Target, a putative pre-16S rRNA nuclease from a Clostridiales bacterium (possibly a single domain): MQYFRKMGIDYGKARMGVAFSDLSCTIASADHIYKTQTEEKDLQYFKSLIAQKSVNLVVFGLPLNADGTVCEMTEVVQSFANKLKDFANVEVAFQDERYTSFEAEEYLKEAGIKWEKRKELLDKVSAQIILQNYLDEHPKQ

Starting minibinder, 64 residues: MSIKEIILEAVTMIFREILREFKRRNPGKSGKRKYKMLTFFVSLILMFLKEILEKIEEEEEEEQ

Backbone model:
């Protein structure tokens, strides 16, 4: 039986956060930061990574204005995601990221973790939070 | 699979069972929030474990 992972991407013009799910698609974990290059190199990089990790769905964080309207970055992310979908023959999905860090910061506060460490952790885990929120909303995908 | 990947998969399977049992024992809205919080910390632990295993693997390669 073939098992697949889900991938989460926190897209950025300079850097992209990358996370993967476990094989049961229950737990997301941050994997690495990819330094953005040219679009052609980025697409080839992710196509290879998708094959290597047996990924069948890529979840992009969708940057929106606070009121939920699209901004320029929204269109950039959607354009890249659609190109990756065709180039890598993979499904793509979007996760609203407007409030992704609030719950995580609350959890860290309740655990007694100090402000400086909370900031450090949240910077590392943006793609993980995006992907985990998607997995929680779409069990058994 | 490398030794790093085997360890990560084994630890992930253990945490998945812990999370499944926690969810079963803690129903309702309060339990759902606690489950999400526990899942978040499990994910952090797995991230740090991966970083530690990568550092160990790099040190072994440099020693060769």
């Amino acid at each position: 039986m073939q098992y697949f992972r889900k991938m989460g991407i926190d897209y950025g013009k300079a850097r992209m956060g990358v996370a993967f799910s476990d094989l049961s698609c229950t737990i997301a974990s941050a994997d690495h930061i990819y330094k953005t290059q040219t679009e052609e190199k980025d697409l080839q990089y992710f196509k290879s990574l998708i094959a290597q990790k047996s990924v069948n769905l890529v979840v992009f964080g969708l940057p929106l204005n606070a009121d939920g309207t699209v901004c320029e970055m929204t269109e950039v992310v959607q354009s890249f995601a659609n190109k990756l979908k065709d180039f890598a023959n993979v499904e793509v999905a979007f996760q609203d990221e407007r409030y992704t860090s609030f719950e995580a910061e609350e959890y860290l506060k309740e655990a007694g973790i100090k402000w400086e460490k909370r900031k450090e952790l949240l910077d590392k885990v943006s793609a993980q939070i995006i992907l985990q929120n998607y997995l929680d909303e779409h069990p058994k995908q | 699979m490398s030794i790093k990947e085997i360890i990560l998969e084994a630890v992930t399977m253990i945490f998945r069972e812990i999370l499944r049992e926690f969810k079963r024992r803690n129903p309702g809205k309060s339990g759902k929030r606690k489950y999400k919080m526990l899942t978040f910390f499990v994910s952090l632990i797995l991230m740090f474990l991966k970083e530690i295993l990568e550092k160990i693997e790099e040190e072994e390669e440099e020693e060769q």

The site combined a helical face of the target (including Y107, L108, V125 and Q128) with a strand (A28 to D31) and the loop preceding it (D22 to I27). Binder helix 1 met the loop, while helix 2 lay along the strand and helices. All structures and effects on binding were computed, and none was tested experimentally. Each step modified the baseline, the best design up to that point; changed positions always belong to the binder.

Step 1 changed M to F at position 37 and L to W at position 44. M37 had rested on target Y107, and L44 had grazed target L108, L121, V125 and Q128. Predicted binding suffered severely. No reliable bound arrangement emerged; tryptophan may have been too bulky for the space between the helices.

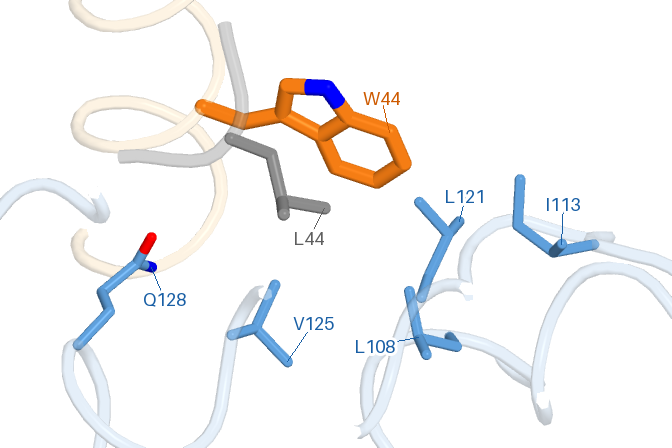
L to W at position 44 near target L108, L121, V125 and Q128, with the old side chain gray, the new one orange and target residues blue. Dashes in these pictures mark polar contacts in a single prediction; the text counts only contacts that most of the models share.

Step 2 changed K to W at position 36, which had a salt bridge to target E103, and L to H at position 46, which brushed target I27 and S29. Computed affinity stood far below the baseline's. The binder could not be placed with confidence, so any penalty from the lost charge or the polar histidine remained conjectural.

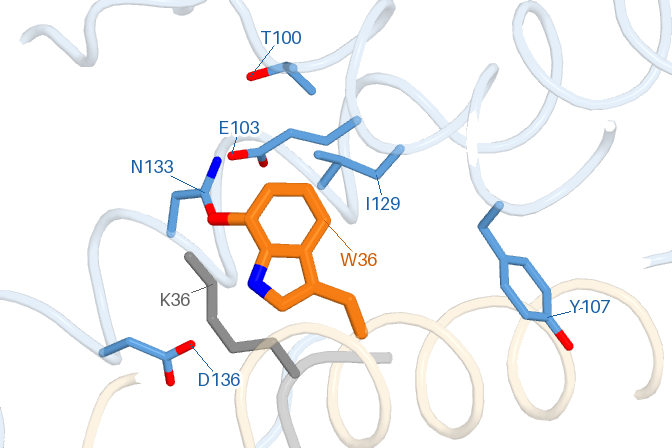
K to W at position 36 near target E103, Y107 and N133.

Step 3 changed E to W at position 9, previously paired with target R5, and F to W at position 48, which lay against target L121. Grafting these onto the baseline loosened its modeled grip. W48 still met L121, but W9 found no lasting partner, so the added bulk apparently did not repay the lost salt bridge.

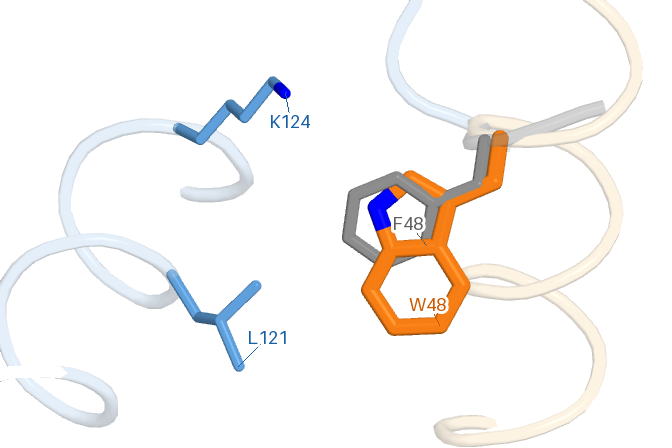
F to W at position 48 near target L121 and K124.

Step 4 changed V to A at position 42 and S to N at position 43. V42 had touched target I27; S43 had hydrogen-bonded to target A28 and S29 and leaned on Q128. The pair sharply compromised predicted affinity. A42 lost I27, and N43 bonded to target Q128 and Q132 instead, suggesting that these bonds were poor substitutes for a close fit to the loop and strand.

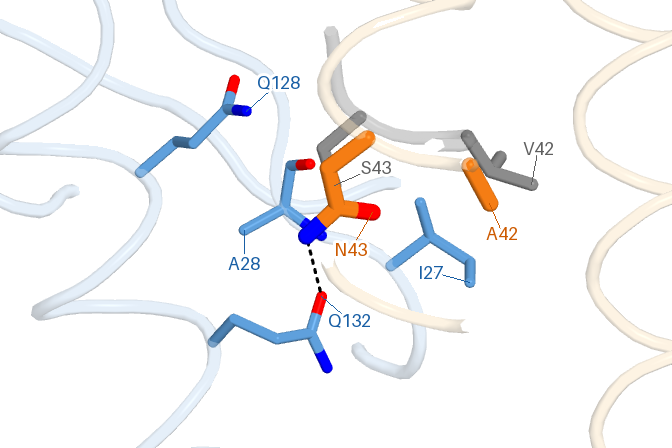
S to N at position 43 and V to A at position 42 near target I27, A28, Q128 and Q132.

Step 5 changed M to D at position 47 and K to N at position 50. M47 had contacted target S29, A30, K124 and V125, and K50 had formed a salt bridge with target D31. Modeled binding deteriorated greatly. D47 kept to the strand and N50 scarcely reached D31. Replacing a nonpolar bridge between strand and helix with a carboxylate was plausibly costly.

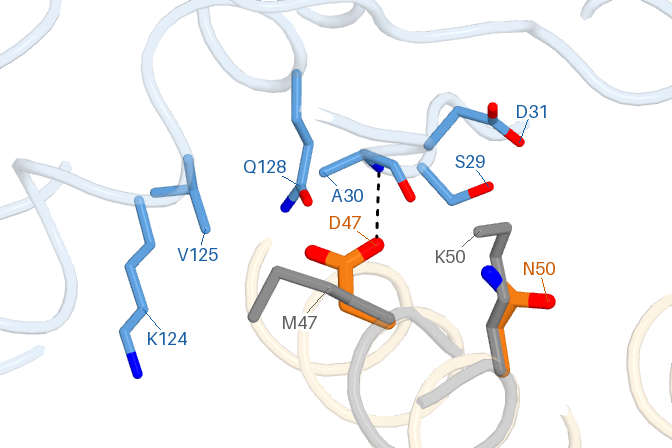
M to D at position 47 and K to N at position 50 near target A30, D31, K124 and V125.

Step 6 changed R to D at position 33, which had paired with target E106 and E110 and touched Y107, and S to Y at position 43, beside the target strand. Expected affinity fell far short of the baseline's. No dependable complex was obtained. Charge repulsion at position 33 and crowding at position 43 were both possible causes.

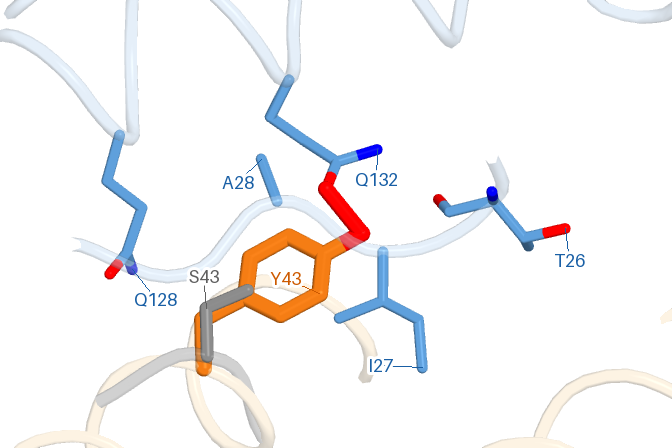
S to Y at position 43 near target I27, A28, Q128 and Q132.

Step 7 changed T to V at position 12 and L to A at position 19, which had contacted target D22 and I27, respectively. Together they greatly weakened the predicted hold. V12 touched both D22 and I27, whereas A19 left the interface. Shortening the leucine may have removed support for the binder's helices as well as a target contact.

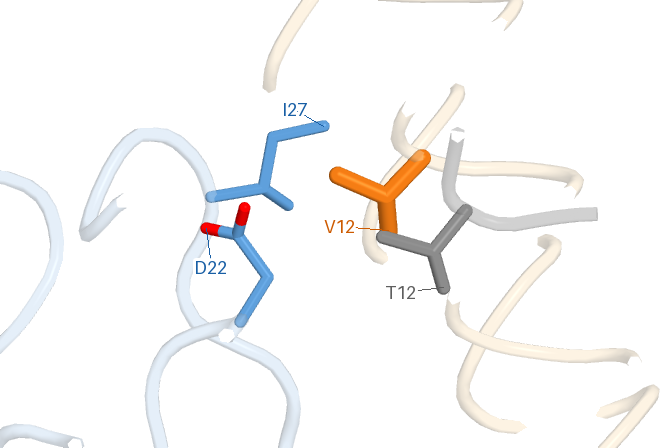
T to V at position 12 near target D22 and I27.

Step 8 changed E to K at position 17, which had no consistent target contact, and F to E at position 41, which had covered target Y107, L108 and A111. These changes largely spared computed affinity. K17 stayed clear and E41 only skimmed A111. Binder M37 spread onto target E110 and A111, perhaps compensating for the missing ring.

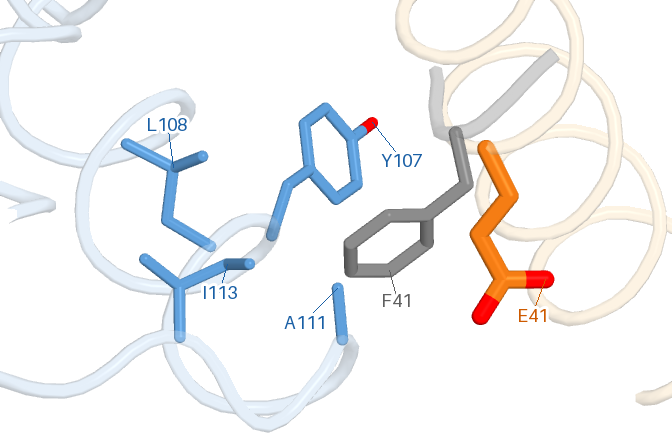
F to E at position 41 near target Y107, L108 and A111.

Step 9 changed F to L at position 40, where the ring had nestled against target A104, Y107 and L108. Predicted binding suffered heavily. L40 touched target Y107 and V125 but lost A104 and L108, and binder F41 and V42 also shed contacts. The shorter, branched side chain probably filled this hollow poorly.

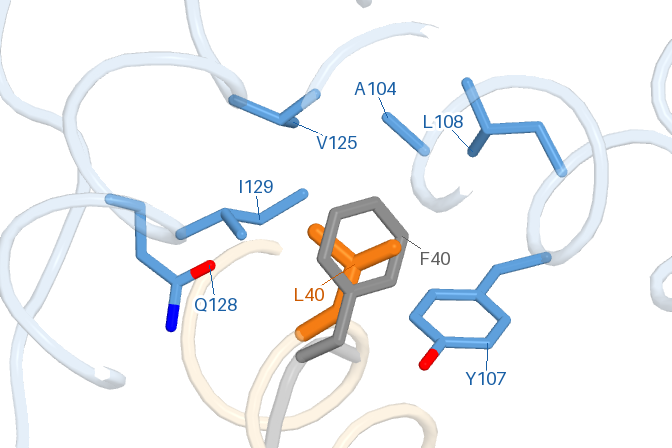
F to L at position 40 near target A104, Y107, L108 and V125.

Step 10 changed S to G at position 43, removing the hydroxyl that had bonded to the target A28 backbone and the side-chain contact with Q128. Modeled affinity rose above the baseline's. G43 kept the backbone bond to target S29, and the backbone of binder F40 gained one to target Q128. Glycine likely let helix 2 sit closer, and this design became the baseline.

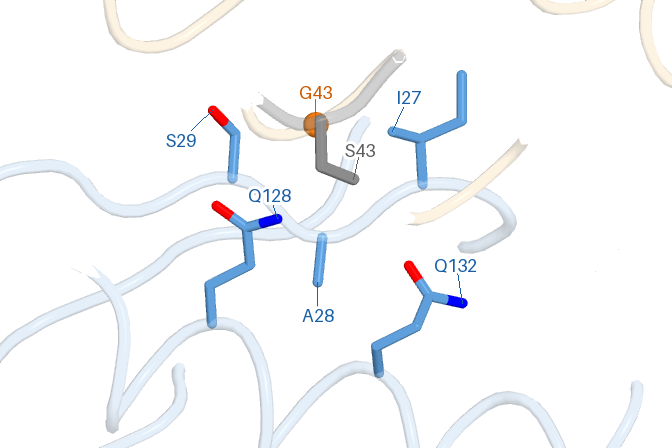
S to G at position 43 near target A28, S29 and Q128.

Step 11 changed G to E at position 43, where only the backbone had bonded to target S29. This substantially loosened the predicted grip. E43 contacted target I27 and S29, but binder T12 and R16 lost target D22. As with asparagine and tyrosine, a larger side chain seemed not to fit here.

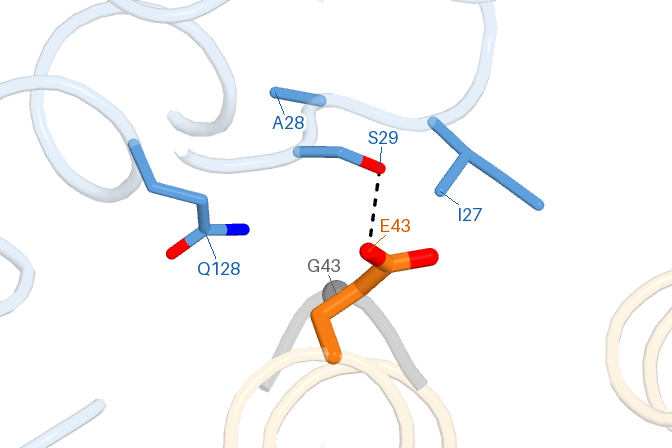
G to E at position 43 near target I27, S29 and Q128.

Step 12 changed K to N at position 50, this time alone; the lysine had held target D31 by a salt bridge and a bond to its backbone. Expected affinity was essentially preserved. N50 hydrogen-bonded to D31, which evidently sufficed. This pointed to D47 as the likelier liability in step 5.

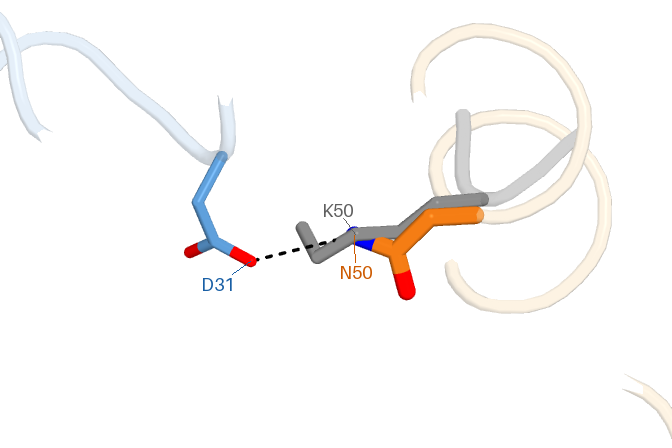
K to N at position 50 near target D31.

Step 13 changed F to M at position 40, which contacted target A104, Y107 and L108 and, through its backbone, Q128. Computed binding declined. M40 retained all these partners, so contacts alone did not explain the loss; a flexible chain may have filled the hollow less snugly than a rigid ring.

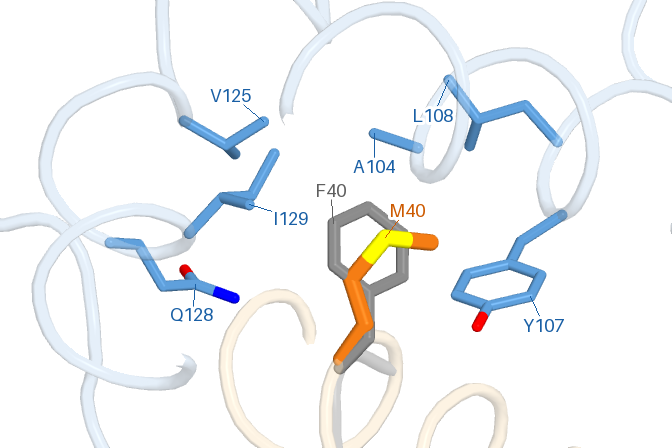
F to M at position 40 near target A104, Y107, L108 and Q128.

Step 14 changed E to Q at position 9, then only loosely near target R5 and L23, and L to Q at position 44, which grazed target L108, L121, V125 and Q128. Predicted affinity stood below the baseline's. Q9 skimmed L23 and Q44 bonded to Q128, while binder M47 and F48 lost target V125 and L121. An amide may have suited these mostly nonpolar surroundings poorly.

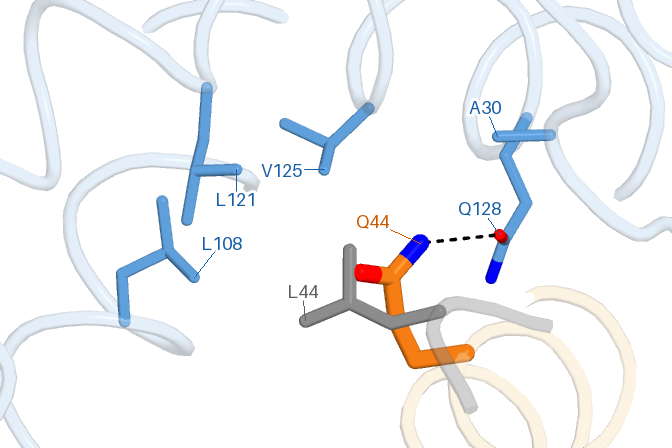
L to Q at position 44 near target L108, L121, V125 and Q128.

Step 15 changed E to D at position 51, which had formed a salt bridge with target K124. The modeled grip was about the same. The shorter D51 made no persistent contact, implying that this peripheral charge pair contributed little.

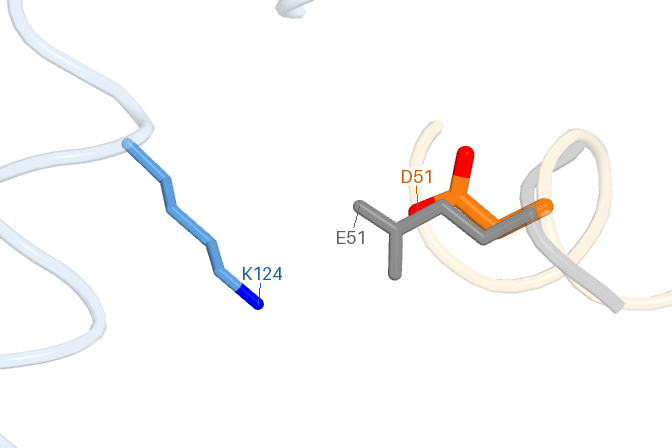
E to D at position 51 near target K124.

Step 16 changed F to Y at position 40, in the hollow lined by target A104, Y107 and L108. The change severely compromised predicted affinity. Y40 kept those contacts and added target V125 and I129, but binder M47 lost V125. The hydroxyl was probably crowded or buried without a partner, outweighing the extra contacts.

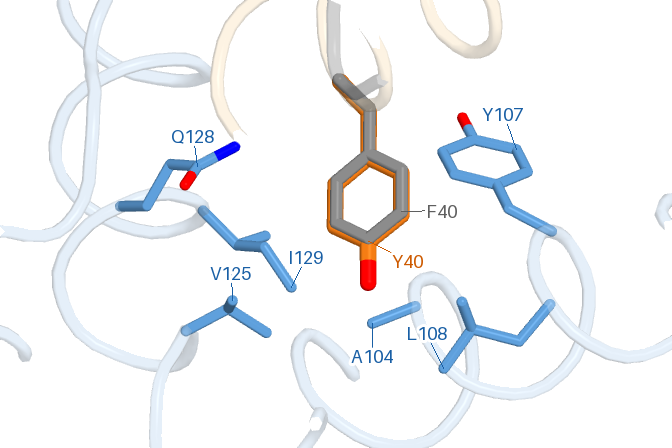
F to Y at position 40 near target A104, Y107, L108, V125 and I129.

Step 17 changed R to V at position 33, which had engaged target Y107 and E110, and F to K at position 41, which lay over target Y107, L108 and A111. Computed binding was scarcely affected. V33 disengaged and K41 retained only A111. With either charge tolerated at position 41, it appeared to lie at the interface's exposed rim.

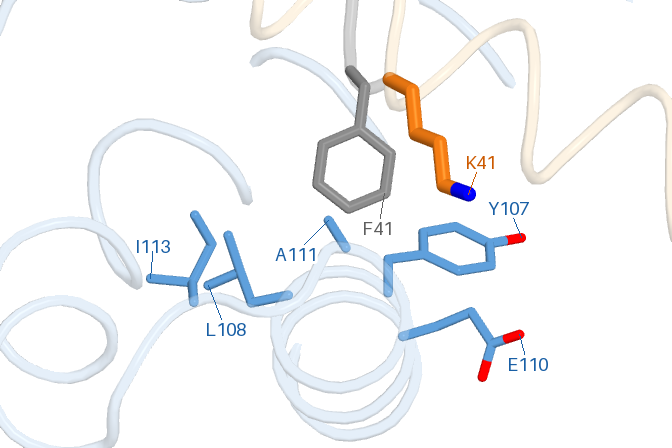
F to K at position 41 near target Y107, L108, E110 and A111.

Step 18 changed T to A at position 12 and R to I at position 16. T12 had touched target D22, and R16 had paired with D22 and contacted S24. Predicted affinity exceeded the baseline's. A12 only brushed D22, I16 settled on target T26 and I27, and binder E9 bonded to the target L23 backbone, despite nearing the like-charged D22. Nonpolar packing may have suited this loop better than the salt bridge, although neither change was tested alone. Both entered the baseline.

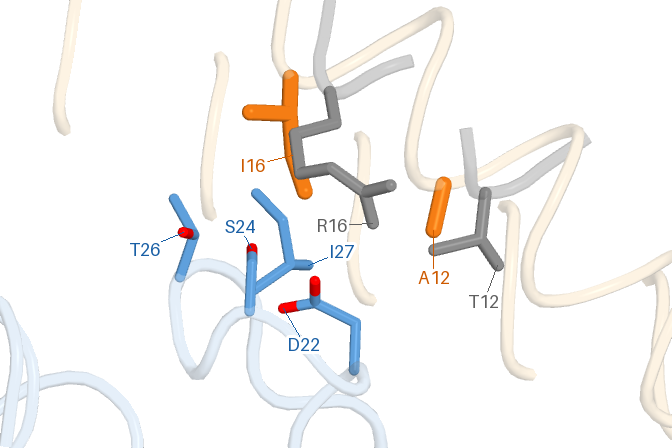
R to I at position 16 and T to A at position 12 near target D22, S24, T26 and I27.

Step 19 changed M to F at position 37, against target Y107, and E to D at position 51, paired with target K124. The expected hold remained comparable, so the baseline was retained. F37 touched target Y107 and E110, while D51 again lost K124. This tolerance of F37 suggested that W44 had caused the loss in step 1.

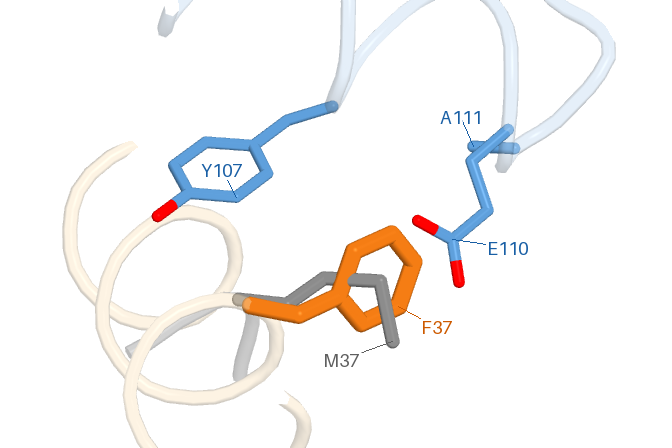
M to F at position 37 near target Y107, E110 and A111.

The best design came from step 18 and carried T to A at position 12, R to I at position 16 and S to G at position 43. Its interface was modeled with confidence, and its predicted binding far surpassed that of the starting design.

Final sequence: MSIKEIILEAVAMIFIEILREFKRRNPGKSGKRKYKMLTFFVGLILMFLKEILEKIEEEEEEEQ

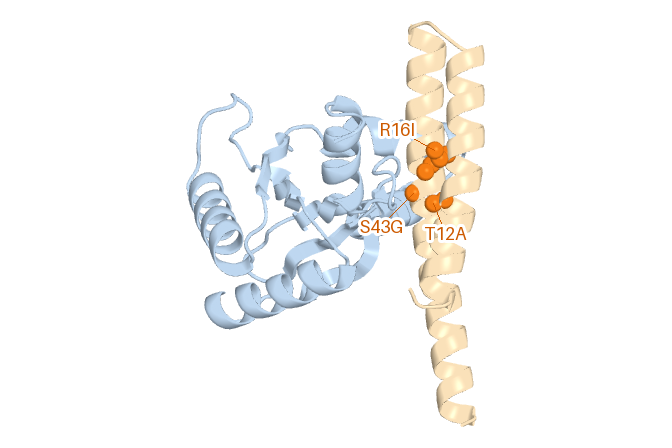
The final complex, with the target pale blue, the binder pale orange and side chains that differ from the start as orange spheres.

Overall, the predictions favored a closely fitted helix 2, with phenylalanine at binder position 40 against target A104, Y107 and L108, and glycine at position 43 beside target S29. Leucine, methionine and tyrosine were all disfavored at position 40, as was every larger residue tried at position 43. Evidence from paired changes supported medium-sized nonpolar residues at positions 44 and 47, near target V125, and argued against tryptophan or glutamine at 44 and aspartate at 47. On helix 1, the models preferred alanine at position 12 together with isoleucine at position 16, facing target T26 and I27. The ring at position 41 and the salt bridges from positions 33, 50 and 51 appeared dispensable. What the predictions discouraged most was adding bulk or polarity at the center of the interface, even where it created new contacts.